Substitutions in an antibody Fv against a Sphingomonas immunity protein

Target, immunity protein 8 of a Sphingomonas polymorphic toxin system: MQAELRSLFSSDVDDLRSHAPGEAFCVTLRALIGPSGLPGEESFDFEVCSPDWLAAEVERDVLVSGRFHLFMARFDYEAVERYVAKRVAQATGTDWAEVAAKLARWSRWEFED

Starting Fv, numbered sequentially along each chain: VH: EVQLQQSGAELVRPGALVKLSCKASGFTFTGFSMHWVKQRPEQGLELIGWIYPGDGETIYDPKFQDKASITADTSSNTAYLQLSSLTSEDTAVYYCARLEAYRFDYWGQGTTLTVSS VL: DIKMTQSPSSMSASLGESVTITCKASRDIIIYLSWYQQKPWKSPKTLIYYADDLDDGVPSRFSGSGSGQDYSLTISSLESDDTATYYCLQLRGSQHTFGSGTKLELK

Here is the predicted structure of the unmutated complex.
Amino acid sequence: MQAELRSLFSSDVDDLRSHAPGEAFCVTLRALIGPSGLPGEESFDFEVCSPDWLAAEVERDVLVSGRFHLFMARFDYEAVERYVAKRVAQATGTDWAEVAAKLARWSRWEFED
Amino acid sequence: EVQLQQSGAELVRPGALVKLSCKASGFTFTGFSMHWVKQRPEQGLELIGWIYPGDGETIYDPKFQDKASITADTSSNTAYLQLSSLTSEDTAVYYCARLEAYRFDYWGQGTTLTVSS
Amino acid sequence: DIKMTQSPSSMSASLGESVTITCKASRDIIIYLSWYQQKPWKSPKTLIYYADDLDDGVPSRFSGSGSGQDYSLTISSLESDDTATYYCLQLRGSQHTFGSGTKLELK
């Protein structure tokens, strides 16, 4: 069983393809991911942030966890989609629970306790 | 080594039924979907449908829904394509292919089916 | 249902030229697209998957690009061995679709 990216969107940004934030940004994304070729999908959340955003966050909070974050200098939705789609496709297993657990290593799975 | 070995050429009459086979070796048969592809003489590739042998789920292109039946036998690691009510439009080479990492990484050698009166 | 529009249907080019073949999907297929080369009387061979990843053993003069609905295959520095028919394949969802093919011939 192999995962498939079904859609990638943000509740905060209506048009991700044209989104051009400043040098300090952090965009929350939701990926809908399900088993390749089969029905059903679940949500997996993560943030795409700039190093400038991280610098400000660390200065404010002293320590910031890197889990659930991707970092890039300038926001480029197509580069993010390509990276995420490939990484999602690498999640394989004998059943969906195993696949979803692998995805949860880097994204916030909706059924993760 | 991954191999997909297809059954030999078939010459059949219109209205008949034929069952083509694709025997898999060198990988866990239940872990990958198997696709069937049709190619008429001097024409392009058409997806017939596919099966996931791990659970037996099948998907068909709507054009083949009433023509094709795809099955798998996990004890012999063999996928089958059955074609019914054969006409001259069914004269083609039929391929099986394994899907891995969103590509057909291994193909069978093809089986030529000729429907002739 | 996702339809694939592949163009051109055929082309002629000289050795050493660069050629580009395109596929347009009727809906967003993200990057779930692969490219195949088929020579007469042979099974197709994978060239590119995930829109731009080169399959093992494929020469680097082949390259893929695109996302969303628009994808292309480029062959730089054309060689005689590149005479073949080329197909794209979309693999998003349960309905998988080939492009109509592009025959490439040397002048």

Nothing here was measured: the structures were computed, and every binding outcome was inferred from them.

1. VL L91I was predicted to bind more weakly than its parent, the starting Fv. Leucine and isoleucine both only grazed target E4 from this CDR-L3 position, so the contacts did not explain the loss. Leucine stayed.

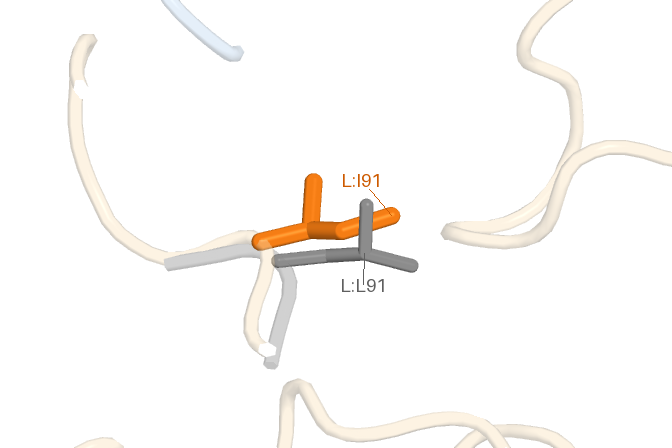
VL L91I, with the old side chain gray and the new one orange; target residues, blue in close-ups, are too distant to appear. Each close-up shows one of several predicted models, with close polar atoms joined by dashes; the text goes by what most predictions agree on, which may be fewer bonds.

2. VH Y102N made predicted binding far weaker and was dropped. The CDR-H3 tyrosine had rested against target Q2, E4 and A89 and hydrogen-bonded to target E4 and S36. With asparagine, the complex could not be modelled reliably, suggesting that a small polar side chain could not replace the ring's broad surface.

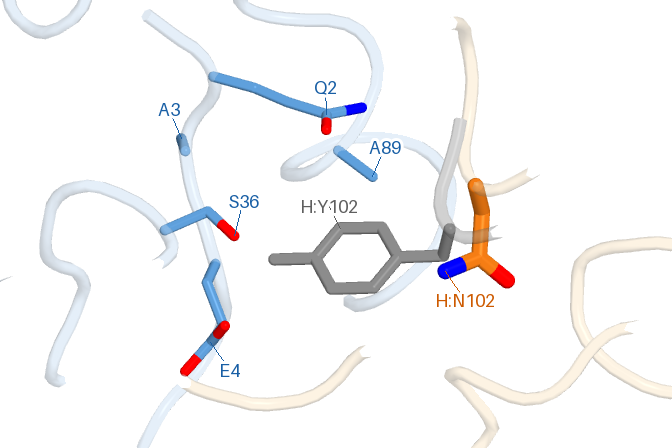
VH Y102N with target Q2, A3, E4, S36 and A89.

3. The predicted effect of VL D53I was strongly negative. The CDR-L2 aspartate had formed a salt bridge with target K86, and the variant had no dependable binding geometry. Isoleucine cannot offset a lysine's charge, which probably contributed. Aspartate was retained.

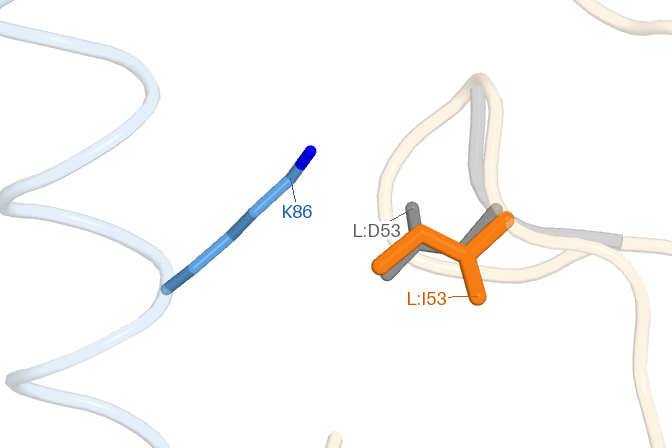
VL D53I with target K86.

4. VH G54Y + VL Y50F was predicted to bind more tightly and became the parent. In CDR-H2, tyrosine reached target T94, where glycine had made no consistent contact. In CDR-L2, phenylalanine lay against target K86 and A89 just as tyrosine had. VH Y102 lost its hydrogen bond to target E4. The added packing may have helped, but this variant could not separate the two substitutions.

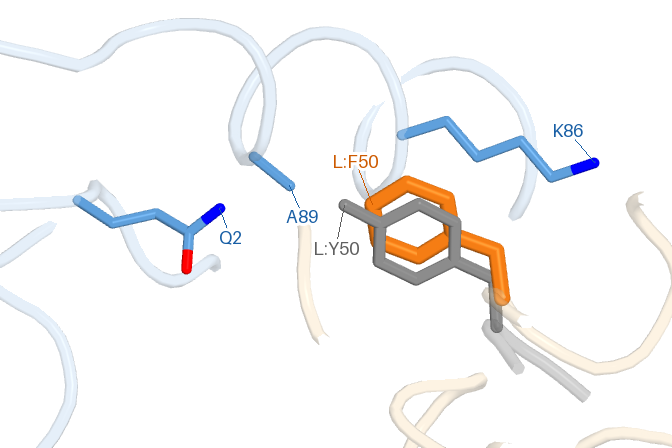
VL Y50F with target Q2, K86 and A89.

5. VL I31V + Y32R was predicted to bind far worse and was discarded. In CDR-L1, isoleucine had covered target R82, A85 and K86, while tyrosine had contacted target E4 and L5 and hydrogen-bonded to the L5 backbone. The altered Fv could not be placed with confidence. The shorter valine, the exchange of a ring for a flexible cation, or both could have been responsible.

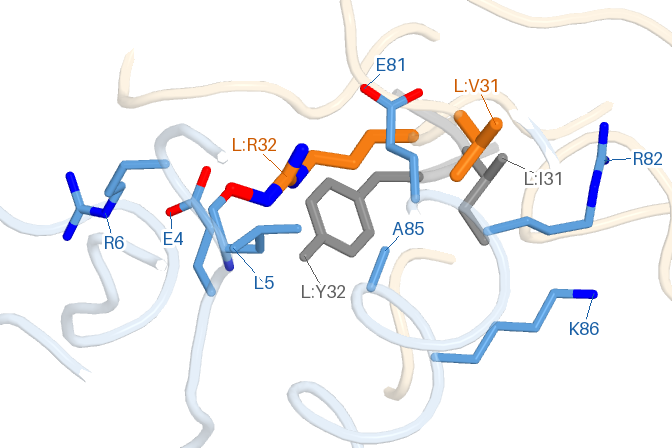
VL I31V + Y32R with target E4, L5, R82, A85 and K86.

6. Predicted binding was stronger with VH Y102F, which was carried forward. Tyrosine had hydrogen-bonded to target S36 and the A3 backbone. Phenylalanine gave up those bonds, kept the packing against target Q2 and A89, and extended it to E4 and S36. VL Y32 also gained a hydrogen bond to the target A85 backbone. Together with the asparagine result, this suggested that the site valued the ring and did better without the hydroxyl, which is costly to remove from water.

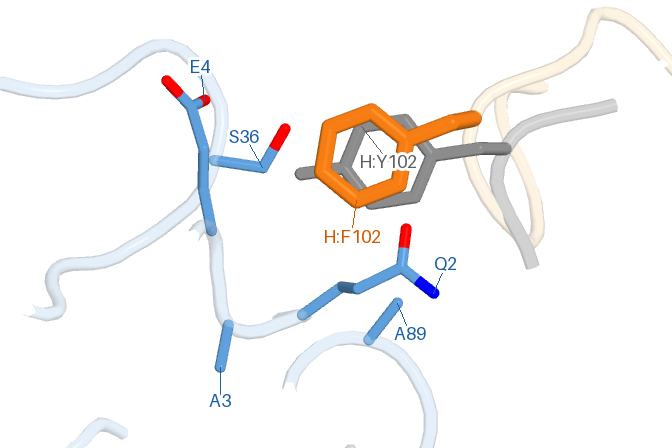
VH Y102F with target Q2, A3, E4, S36 and A89.

7. VL F50G had a negative predicted effect and was not kept. The ring had covered target K86 and A89, whereas glycine scarcely reached K86, and VH Y52 lost a hydrogen bond to the target T94 backbone. Lysine's hydrocarbon stem and alanine's methyl group offer a nonpolar surface, which glycine probably left exposed.

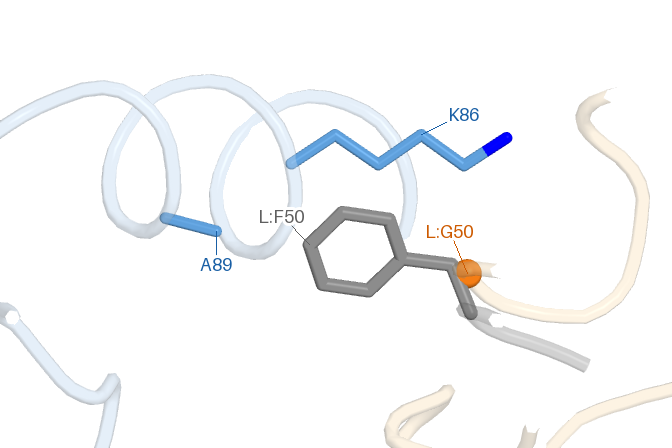
VL F50G with target K86 and A89.

8. VH A101F + VL F50Y was predicted to bind worse, leaving the parent in place. In CDR-H3, alanine's backbone hydrogen bond to target Q2 gave way to phenylalanine packing against target Q90. The restored VL tyrosine still met target K86 and A89. Losing the backbone bond was a plausible cause, although the returning hydroxyl could not be excluded.

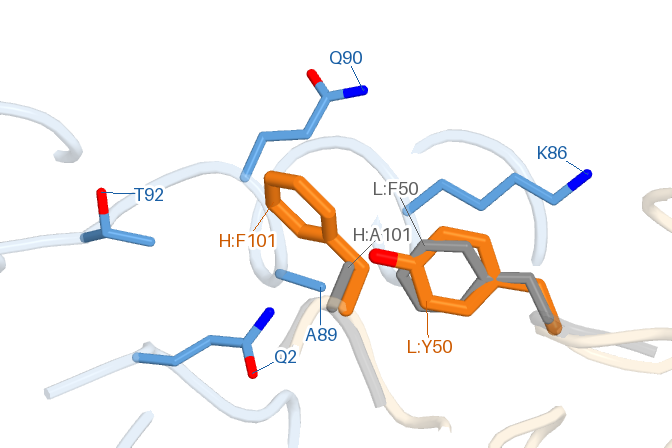
VH A101F + VL F50Y with target Q2, K86, A89, Q90 and T92.

9. VL S94Q left predicted binding about the same and was not adopted. Serine in CDR-L3 had only brushed target G37, while the longer glutamine lay against G37 and L38. Extra contact alone brought no evident benefit.

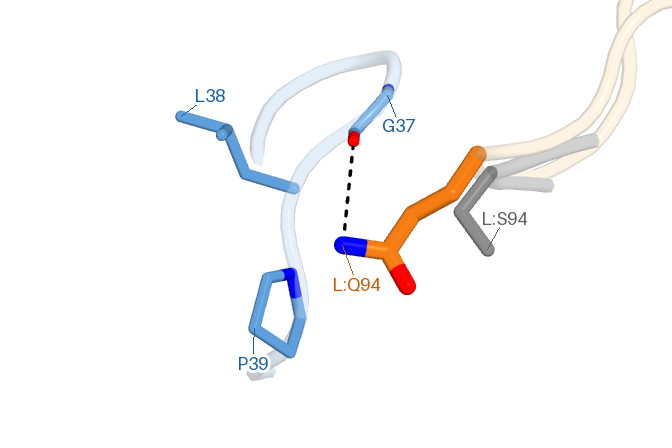
VL S94Q with target G37, L38 and P39.

10. The predicted effect of VL D52Q was roughly neutral, and aspartate stayed. Its salt bridges from CDR-L2 to target R82 and K86 were replaced by glutamine packing against R82. The VL F50 backbone gained a hydrogen bond to target R82, while VL Y32 lost its bond to target A85. The new interactions may have compensated for the missing charge.

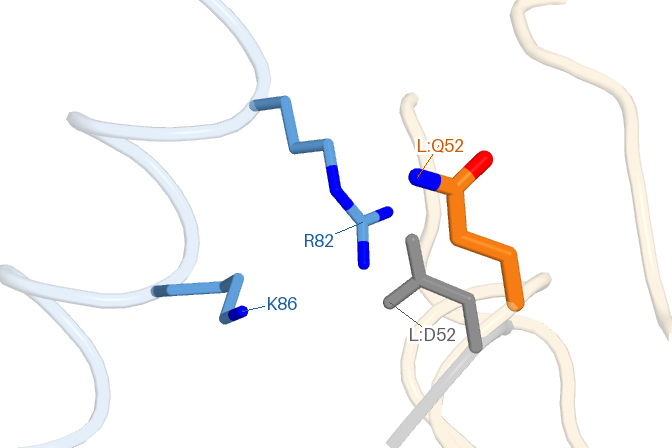
VL D52Q with target R82 and K86.

11. VH L99Y + VL S94Q + VL H96W was predicted to bind better and became the parent. The old side chains had only skimmed the target loop at S36 and G37. Now the CDR-H3 tyrosine met target Q2 and S36 and hydrogen-bonded to S36. In CDR-L3, glutamine reached target L38 and P39, and tryptophan covered G37. VH Y52 lost its packing against target M1. Larger side chains apparently filled space around the loop. Since VL S94Q alone had been neutral, the gain probably required one or both new aromatics.

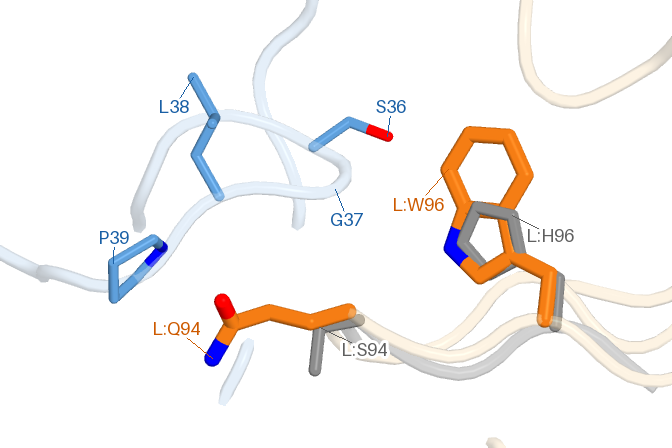
VL S94Q + H96W with target S36, G37, L38 and P39.

12. With VH F102I + VL Y32F + VL F50W, predicted binding was far weaker, and the parent stood. Isoleucine held none of phenylalanine's contacts with target Q2, A3, E4, S36 and A89. VL F32 still met target E4 and L5 but lost its packing against A85 and the hydrogen bonds to the L5 and A85 backbones. Tryptophan added target A85 to the contacts with K86 and A89. Elsewhere, VL S67 gained a hydrogen bond to target E78, but VH Y99 lost packing against target S36 and VH A101 lost its bond to target Q2. The loosened CDR-H3 was a likely contributor, though no substitution was isolated.

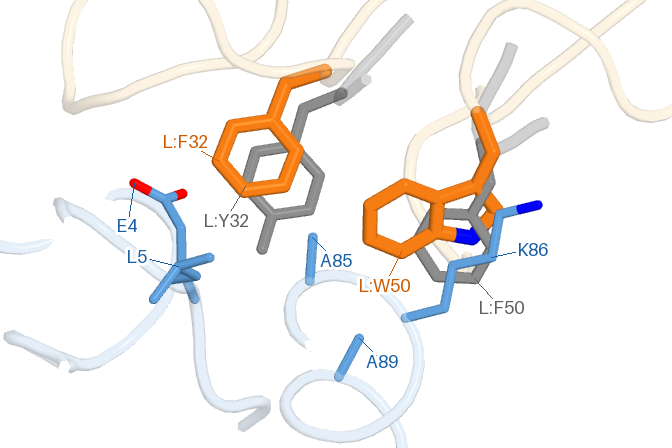
VL Y32F + F50W with target E4, L5, A85, K86 and A89.

13. VL R92K was predicted to bind about as well as the parent and was not taken up. Both CDR-L3 residues hydrogen-bonded to the target R6 backbone. Lysine also leaned against R6, while VH Y52 lost its bond to the target M1 backbone. The two basic side chains appeared interchangeable.

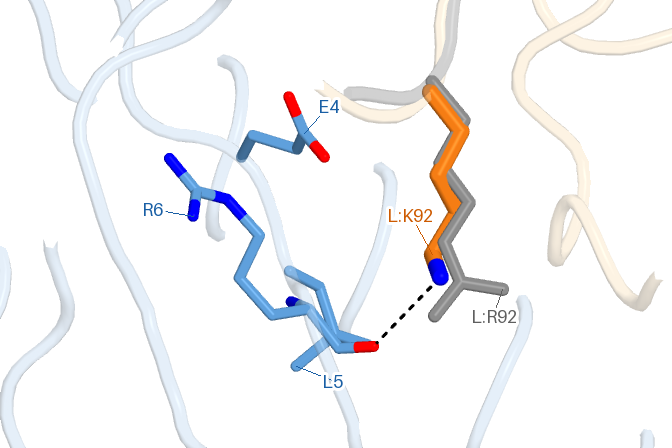
VL R92K with target E4, L5 and R6.

14. VH Y99R was predicted to bind more weakly, so tyrosine remained. Arginine hydrogen-bonded to both target Q2 and S36 but lacked the ring's packing against them. VL Q94 gained contact with target G37. The added interactions apparently could not replace a well-fitted flat surface.

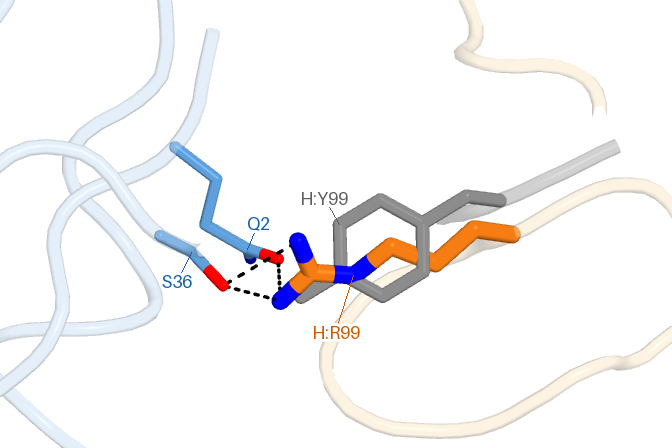
VH Y99R with target Q2 and S36.

15. The predicted effect of VH G31A + VH Y99L + VL R92E was negative, and the variant was set aside. Alanine in CDR-H1 lost glycine's faint contact with target M1, and leucine lost tyrosine's hold on target Q2 and S36. Glutamate gave up the bond to the target R6 backbone and put a negative charge near target E4. VH A101 also lost its bond to target Q2, although VL Q94 picked up target G37. Lost packing and charge repulsion were both plausible causes.

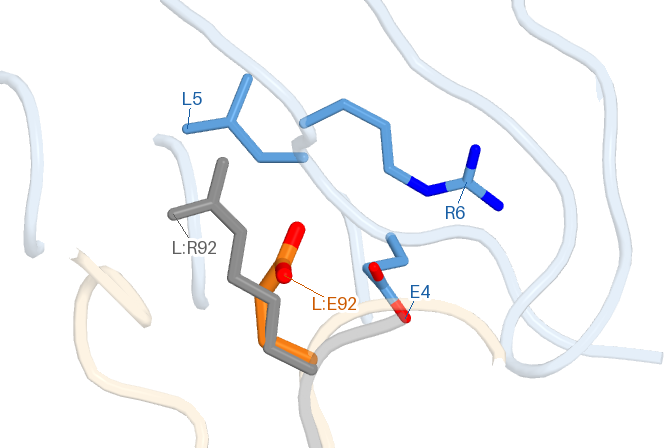
VL R92E with target E4, L5 and R6.

16. VH Y52E + VL I31F + VL R92Y was predicted to bind worse and was rejected. Glutamate in CDR-H2 lost tyrosine's hydrogen bonds to the target M1 and T94 backbones. Phenylalanine met target E81 and R82 instead of isoleucine's R82, A85 and K86. VL Y92 kept the bond to target R6 and also rested against it. VL S67 gained contact with target E78, but VH Y54 lost packing against target T94, VH Y99 lost packing against target S36, and VL Y32 lost its bond to target A85. These scattered losses suggested a shifted interface, with no single substitution clearly responsible.

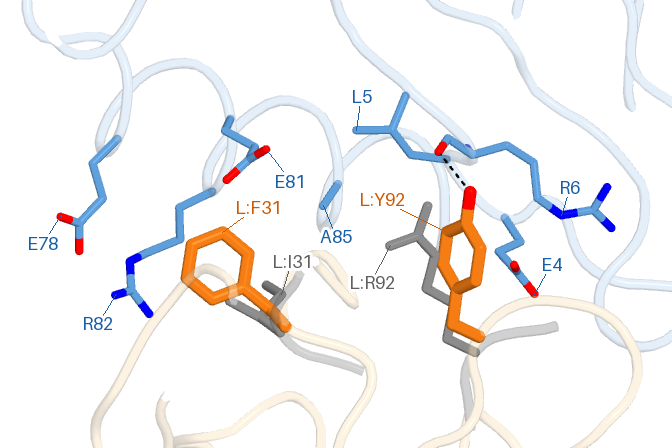
VL I31F + R92Y with target E4, L5, R6, E78, E81, R82 and A85.

The best design was variant 11, predicted to bind far more tightly than the starting Fv. It carried VH G54Y + L99Y + Y102F and VL Y50F + S94Q + H96W.

Its sequence: VH: EVQLQQSGAELVRPGALVKLSCKASGFTFTGFSMHWVKQRPEQGLELIGWIYPYDGETIYDPKFQDKASITADTSSNTAYLQLSSLTSEDTAVYYCARYEAFRFDYWGQGTTLTVSS VL: DIKMTQSPSSMSASLGESVTITCKASRDIIIYLSWYQQKPWKSPKTLIYFADDLDDGVPSRFSGSGSGQDYSLTISSLESDDTATYYCLQLRGQQWTFGSGTKLELK

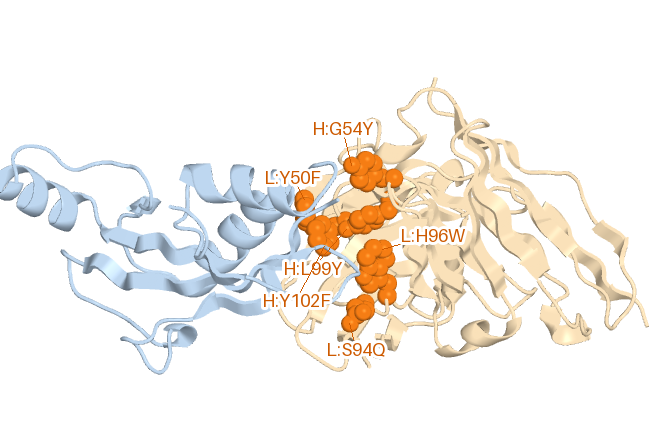
The final complex, with the target pale blue, the binder pale orange and side chains that differ from the start as orange spheres.

The predictions favored aromatic packing around the target's N-terminal segment and its S36 to P39 loop. Phenylalanine was the best residue tried at VH 102, and tyrosine outperformed arginine at VH 99. VL W96 over target G37 and VH Y54 against target T94 belonged to favorable combinations but were never tested alone. Along the target helix from E81 to A89, the favored design used VL I31 and a ring at VL 50 for nonpolar contact, with VL D53 opposite target K86. Tyrosines at VL 32 and VH 52 supplied hydrogen bonds to the target backbone.

The models tolerated glutamine at VL 52, serine or glutamine at VL 94, and arginine or lysine at VL 92. They argued against removing the rings at VH 99, VH 102 or VL 50, against isoleucine at VL 53 or VL 91, and, less certainly, against an acidic residue at VL 92 beside target E4.